# Shaping a minibinder against a receiver domain

A histidine, whose ring can both pack against carbon and form hydrogen bonds, sits on a helix of our target, a response regulator receiver domain-containing protein from Micrococcales. An aspartate and a leucine share its helix, and a stretch rich in proline and arginine lies nearby.

Target sequence: MQMESTERRVAVIIEDDADIRHLLESVLTGAGFHVVATGNGLDGIAAVRTHDPLLTTLDVSMPGIDGLETARRIREFSPTHLVMISARTSEGDALRGLEAGADEYLTKPFRPRELRARIEAALRNPRAARSTL

The starting minibinder has 77 residues: GKEELMQAIIQAIIALDDDGEENARRFKELMAYVKKEYPKYYKQIKKQVKKEGLENYDAKNPTSLQLVMLAMIRVLN

Here is the predicted structure of the unmutated complex.
């Protein structure tokens, strides 16, 4: 199957914590994605541009450019399904993530089964939520 | 080796569900395996779990176990 017209599933991970990065790689690989993992926002933006992923996971609280700024920059060029993952649990933090372009906001600690269920639901209804952003 | 242990721990995290008794049983089995096959890492893991303030974790709470198992992964990174 060919990319975009072929449904090849590429996912980009943007996560500076190696432990969480390993976990996410395993979850997304098990969900059928070819995974490109990056450790910071700038490498993440470059990876999204290069690989045109169907799904991107993004840690909000990385050093360097922050996750909200990373999301805004990604949204300038990519319709990727963007899942933000954050230790910040307030409704205001979730709203700021969605305003920056995220399709979903997931708090740490997250359960891998919940993440997988959200991904599978998103793949069943692609783009509907993003077309309203 | 180290990579095999890492993957075993990751799979244990992924397998966590809402059945606290089963989670606790699987975790006990994981720790017995680590103690037998990786005794040096087992010692480091116990030290790391204590260092992170997790020694009183609730084995029936999947979130609590996930935090412990992430601490175990930090030993291996």
């Amino acid at each position: 199957m060919q990319m975009e017209s072929t449904e090849r599933r590429v996912a980009v991970i943007i996560e500076d914590d190696a432990d969480i990065r390993h976990l996410l790689e395993s979850v997304l690989t098990g969900a059928g994605f070819h995974v490109v993992a990056t450790g910071n926002g700038l490498d993440g933006i470059a990876a999204v541009r290069t690989h045109d992923p169907l799904l991107t996971t993004l840690d909000v609280s990385m050093p360097g450019i922050d996750g909200l700024e990373t999301a805004r920059r990604i949204r300038e060029f990519s319709p990727t399904h963007l899942v933000m993952i954050s230790a910040r649990t307030s409704e205001g933090d979730a709203l700021r993530g969605l305003e920056a372009g995220a399709d979903e906001y997931l708090t740490k600690p997250f359960r891998p089964r919940e993440l997988r269920a959200r991904i599978e639901a998103a793949l069943r209804n692609p783009r509907a939520a993003r077309s309203t952003l | 080796g180290k990579e095999e242990l890492m993957q075993a721990i990751i799979q244990a995290i992924i397998a966590l569900d809402d059945d606290g008794e089963e989670n606790a049983r699987r975790f006990k089995e994981l720790m017995a395996y680590v103690k037998k096959e990786y005794p040096k890492y087992y010692k480091q893991i116990k030290k790391q779990v204590k260092k992170e303030g997790l020694e009183n974790y609730d084995a029936k709470n999947p979130t609590s176990l996930q935090l412990v198992m992430l601490a175990m992964i930090r030993v291996l990174n």

All structures here are computed, and every verdict on binding is a prediction drawn from a modelled interface, not a measurement. Mutations are always in the binder, and each mutant is compared with the reference, the best design so far.

## Along the target helix

The first mutant is I10L+I45M, in binder helices 1 and 3. The starting design has no reliable placement on the target, so neither isoleucine has contacts to describe. The pair is predicted to strengthen binding and becomes the reference. L10 rests against target H22, L23 and S26, while M45 makes no lasting contact. L10 is the tempting explanation, but the two mutations arrive together.

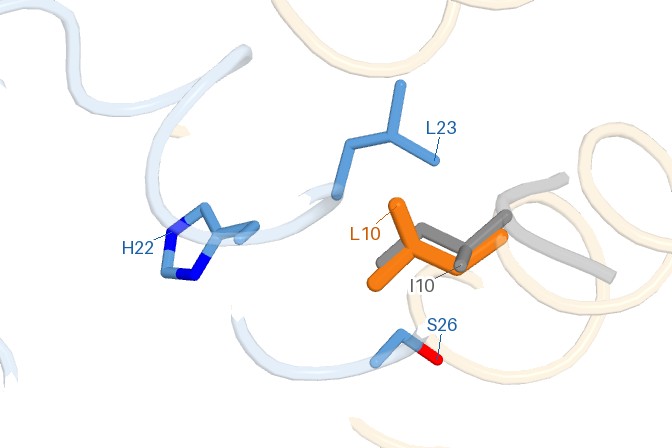
I10L beside target H22, L23 and S26, with the old side chain gray, the new one orange and target residues blue. Each close-up shows one of several predicted models, with close polar atoms joined by dashes; only those that persist from model to model count as bonds in the text.

I73Y changes a helix 4 residue that lies against target D19. This is expected to help, and it is kept. The tyrosine still meets D19 and reaches target H22, with both packing and a hydrogen bond, which probably explains the gain. Elsewhere, binder I14 picks up target L23, while binder M6 and N77 let go of H22.

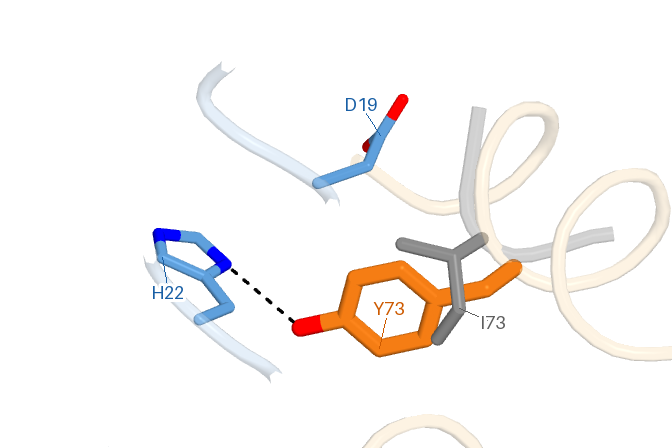
I73Y with target D19 and H22.

## Both ends of helix 4

Q66E+Y73L replaces that tyrosine along with a glutamine that hydrogen bonds to the backbone of target F110. By the model, this mutant is much less likely to bind. E66 lies against target P109 without the backbone bond, and L73 only grazes target D19. Either loss could be responsible.

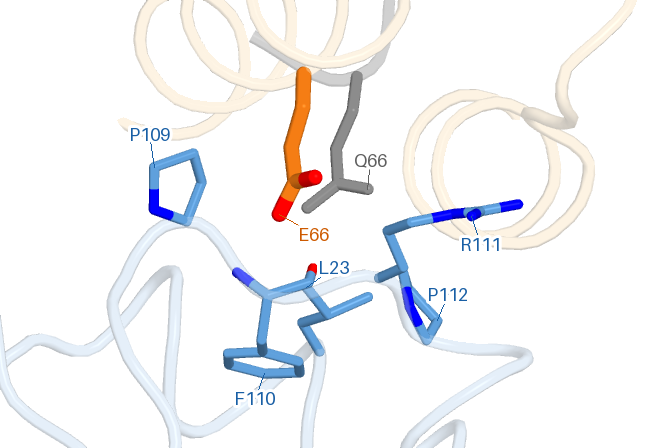
Q66E among target P109, F110, R111 and P112.

N77L changes the binder's terminal residue, which hydrogen bonds to target D19. It is predicted to strengthen binding greatly and joins the reference. The leucine settles against target A18 and D19. Covering this surface may be worth more than an exposed hydrogen bond that water can easily replace.

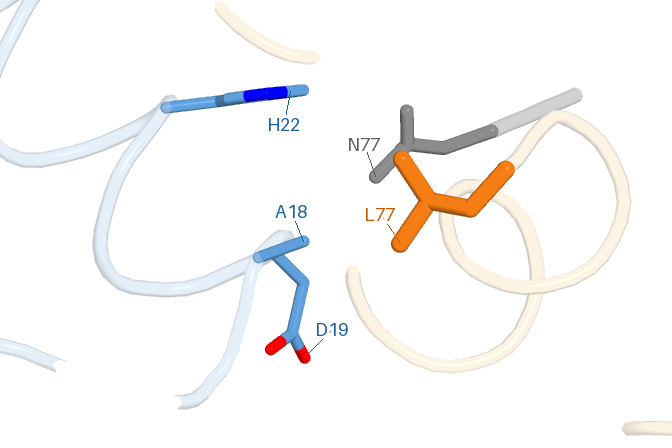
N77L near target A18, D19 and H22.

## Around the target histidine

L10F puts an aromatic ring where leucine touches target H22 and L23. It is expected to hurt badly, and no convincing complex forms in the model. The ring is plausibly too bulky for the space between the helices.

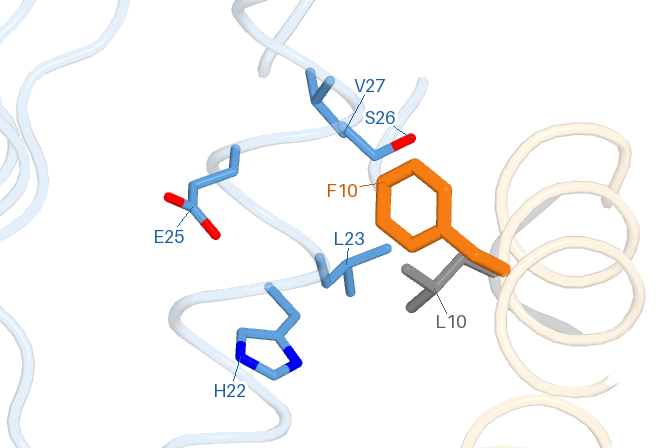
L10F laid onto the earlier design's pose, beside target H22, L23 and S26.

Y73L, now on its own, replaces the tyrosine that spans target D19 and H22. Predicted binding weakens sharply. Leucine keeps D19 but loses H22, and although binder M6 now meets that histidine, binder Q11 and T63 lose target S26 and P109, respectively. Tyrosine's reach and hydrogen bond seem to matter, and their loss may account for much of the Q66E+Y73L result.

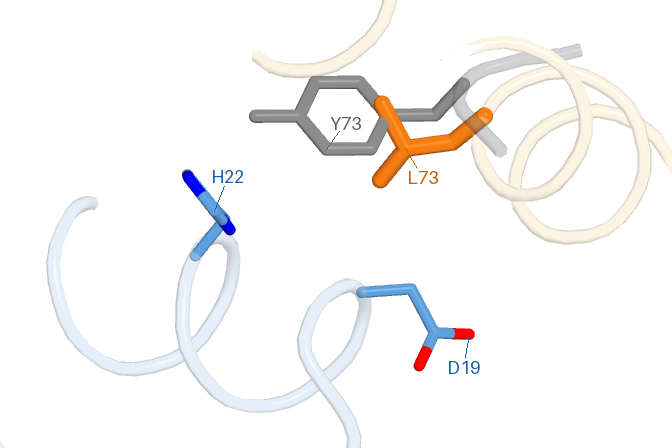
Y73L with target D19 and H22.

## The target loop and its surroundings

Q66L trades the amide bonded to the backbone of target F110 for a hydrocarbon of similar size. The model rates binding as far less likely and finds no dependable placement. Leucine's side chain cannot hydrogen bond, so it may leave that backbone group without a partner.

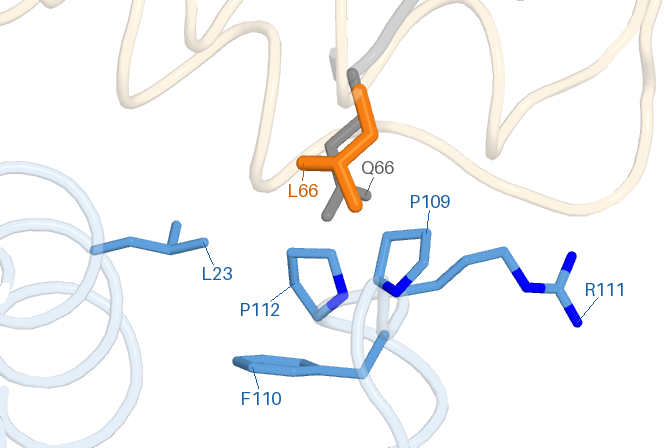
Q66L beside target P109, F110 and R111.

I13W+D18W replaces an isoleucine touching target L23 and an aspartate forming salt bridges with target R111 and R113. The pair is predicted to weaken binding severely, and the binder's position becomes uncertain. Crowding and lost charge pairing are both plausible causes, which this mutant cannot separate.

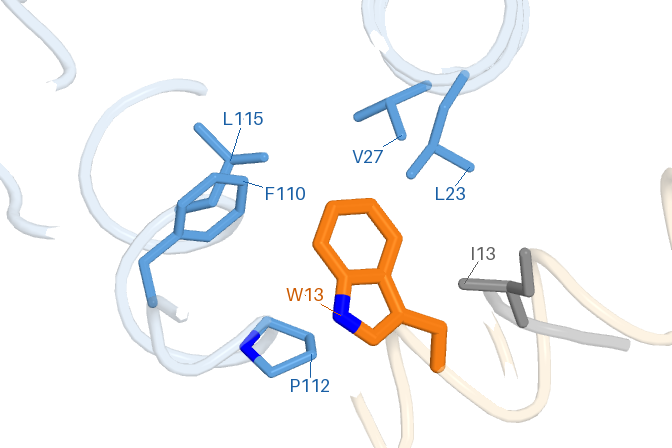
I13W among target L23, V27, F110 and P112.

P62Q+L70F alters helix 4 where proline meets target R111 and leucine meets target D19. It is expected to hurt. Both contacts survive and F70 adds target L23, but binder T63 loses target P109. The contacts do not clearly explain the decline.

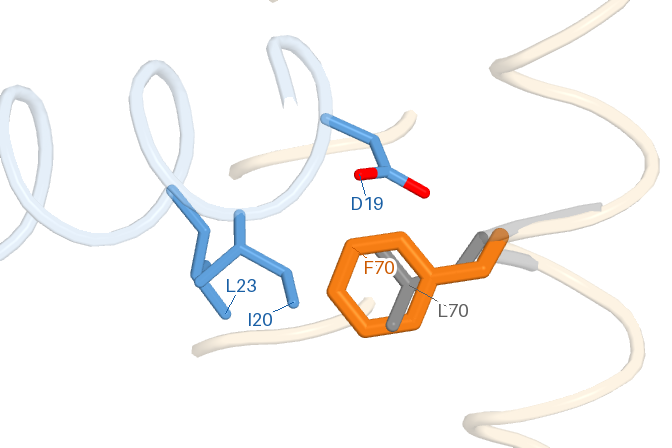
L70F with target D19, I20 and L23.

D17T changes a binder loop residue lying against target R113. Binding is predicted to be much weaker, with no well-defined complex. Although D17 forms no salt bridge, its negative charge may suit the nearby arginines, or the branched threonine may distort the loop.

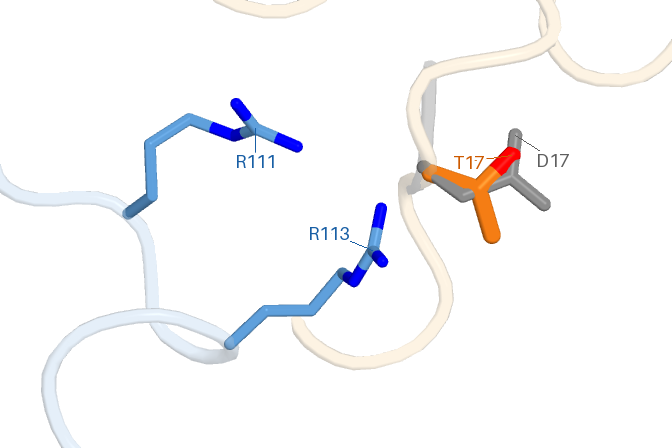
D17T laid onto the earlier design's pose, near target R111 and R113.

## Helix 4 and the binder's tail

L67Y+L77A changes a leucine that only brushes target P109 and another that covers target A18 and D19. Together they are expected to hurt greatly. Y67 sits more fully against P109, while A77 has no persistent contact. Losing the terminal packing is a likely cause, though the tyrosine may contribute.

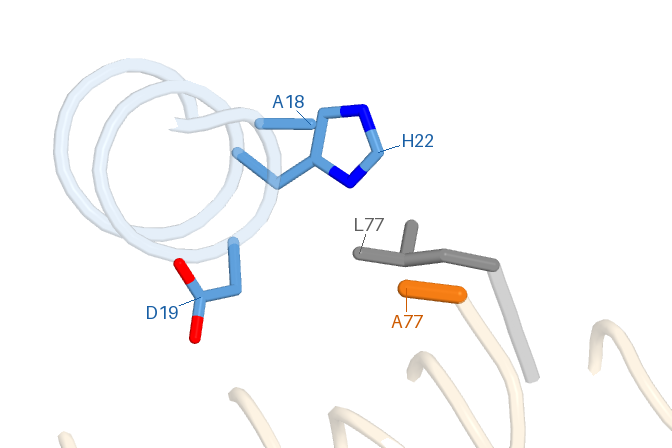
L77A near target A18, D19 and H22.

Q66W installs a large ring system in place of the glutamine bonded to the backbone of target F110. By the model, the mutant is far less likely to bind, and it has no trustworthy docked position. Tryptophan can donate a hydrogen bond, but presumably lacks the slim, flexible shape needed here.

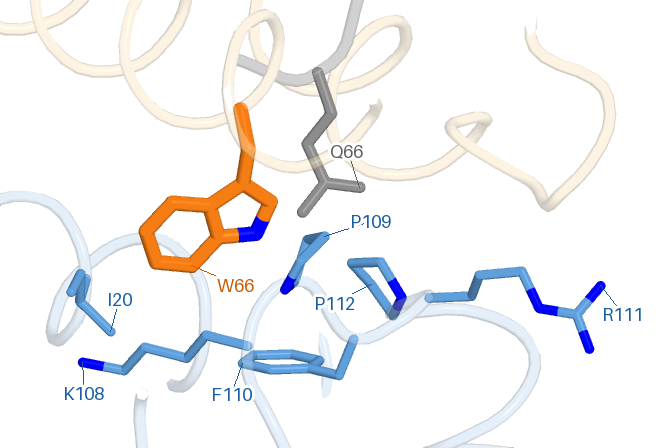
Q66W among target I20, P109, F110 and R111.

L77K puts a positive charge where leucine meets target A18 and D19. It is predicted to weaken binding greatly. Lysine might seem a natural partner for D19, yet no reliable complex emerges. Together with the asparagine and alanine variants, this suggests that the position needs a substantial nonpolar side chain.

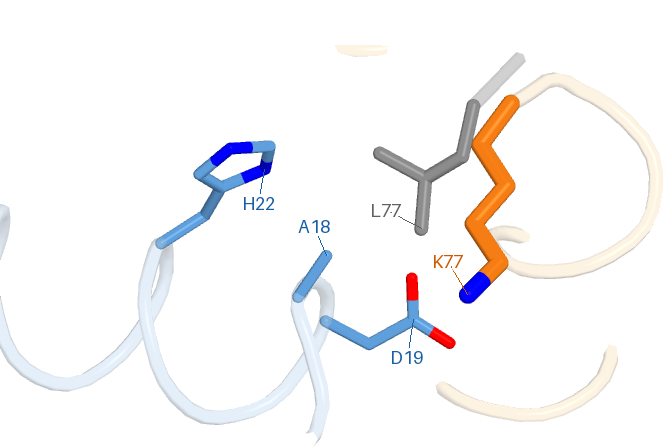
L77K beside target A18, D19 and H22.

## Helix 1 and the following loop

L10I restores the starting residue where leucine touches target H22 and L23. Predicted binding is essentially unchanged, and the reference keeps leucine. Isoleucine holds L23 but gives up H22, so that histidine contact appears dispensable here. This also cautions against crediting L10 alone for the first mutant's gain.

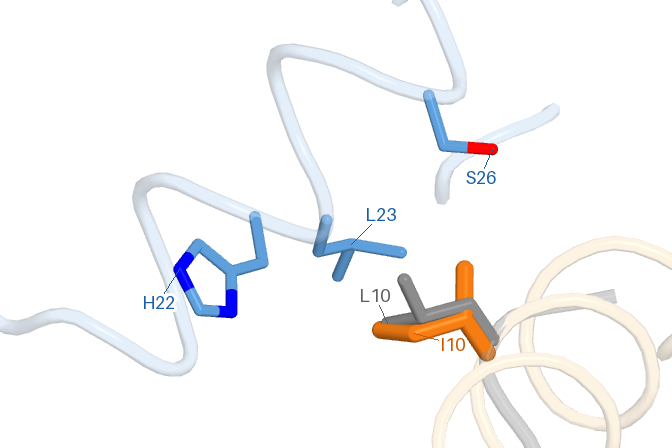
L10I with target H22, L23 and S26.

L10E brings a carboxylate to the same spot against target H22 and L23. This is expected to hurt severely, and the model cannot place the binder with confidence. Burying a charge against L23 is probably costly. Across its variants, position 10 seems to prefer a medium-sized aliphatic side chain.

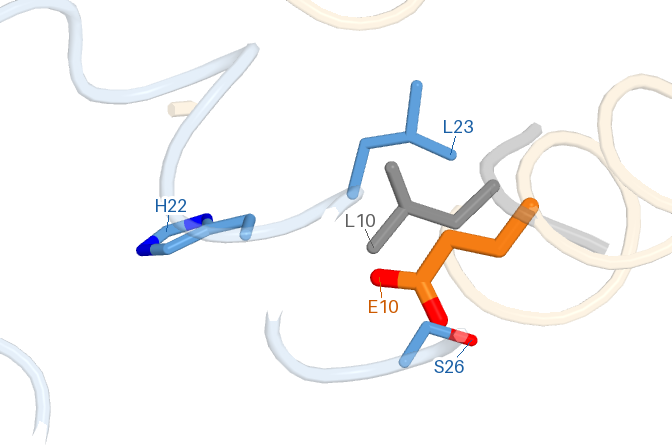
L10E with target H22, L23 and S26.

L16V shortens a loop residue that only skims target R111 and R113. The model makes this mutant much less likely to bind. Valine still skims R113, so the contacts explain little. Leucine may instead support the loop that presents binder D17 and D18.

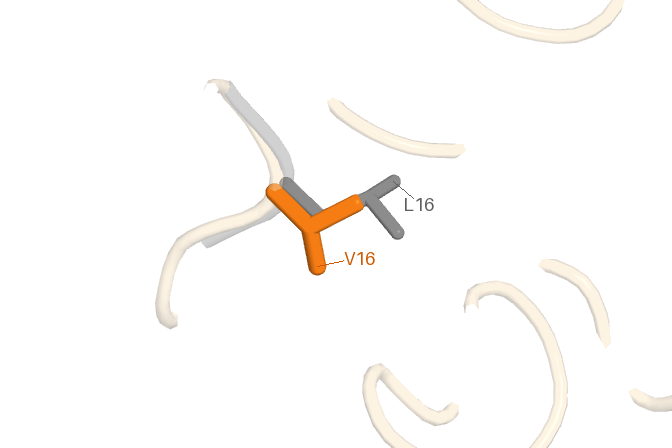
L16V, with no target residue close enough to be drawn.

## Contacts at the target histidine and arginine

M6F+P62A replaces a methionine in light contact with target H22 and the proline against target R111. It is predicted to weaken binding sharply, leaving no credible bound arrangement. Both mutants that remove P62 fare poorly, hinting that proline helps shape the start of helix 4, but neither isolates it.

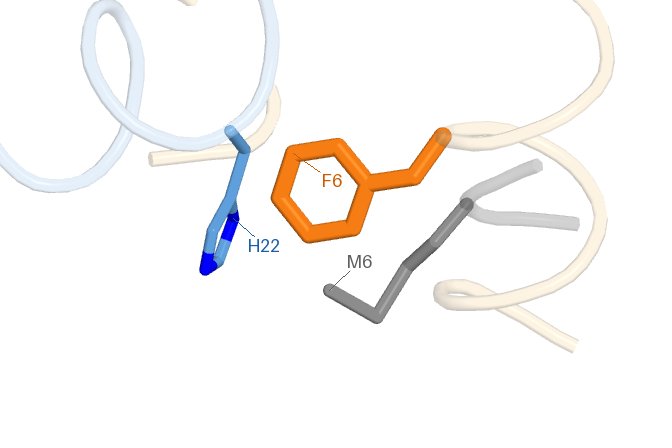
M6F beside target H22.

Y73N substitutes a small amide for the ring that lies against target D19 and H22 and hydrogen bonds to the latter. It is expected to hurt greatly, and the binder's placement is unresolved. Asparagine can hydrogen bond, but like leucine and isoleucine it probably lacks the reach to span both residues.

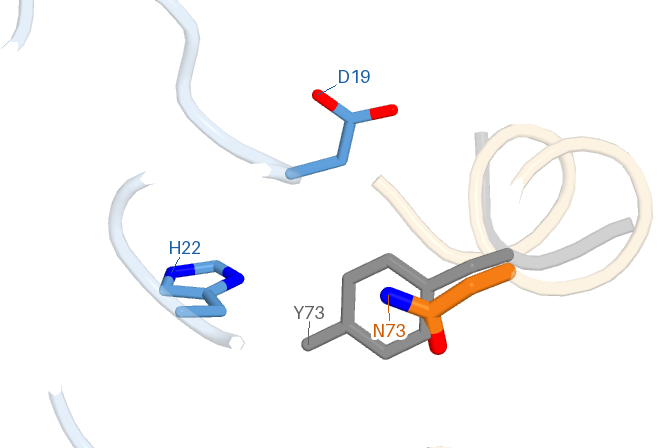
Y73N with target D19 and H22.

## The whole interface

The best design overall carries I10L+I45M+I73Y+N77L and is, by the model, far more likely to bind than the start.

Final sequence: GKEELMQAILQAIIALDDDGEENARRFKELMAYVKKEYPKYYKQMKKQVKKEGLENYDAKNPTSLQLVMLAMYRVLL

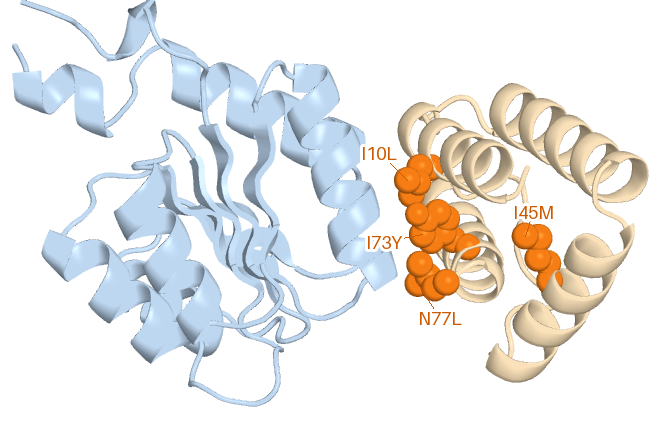
The final complex, with the target pale blue, the binder pale orange and side chains that differ from the start as orange spheres.

Along the target helix, the predictions favor aliphatic side chains at binder positions 10, 13 and 14 around target L23, with either leucine or isoleucine at 10. They favor tyrosine at 73 to span target D19 and H22, and leucine at 77 to cover target A18 and D19. Binder Q11 hydrogen bonds to target S26 and binder R74 forms a salt bridge with target D19, though neither is tested by mutation.

At the target loop, the predictions favor glutamine at 66 for the backbone of target F110, and aspartates at 17 and 18 beside target R111 and R113, with binder L16 preserved. Binder P62, T63 and L70 complete the modelled packing, although the mutational evidence for positions 13, 18, 62 and 70 comes only from double mutants. The changes to avoid, by the model, are an aromatic ring or negative charge at 10, hydrophobic replacements at 66, shorter side chains at 73, and polar or charged ones at 77.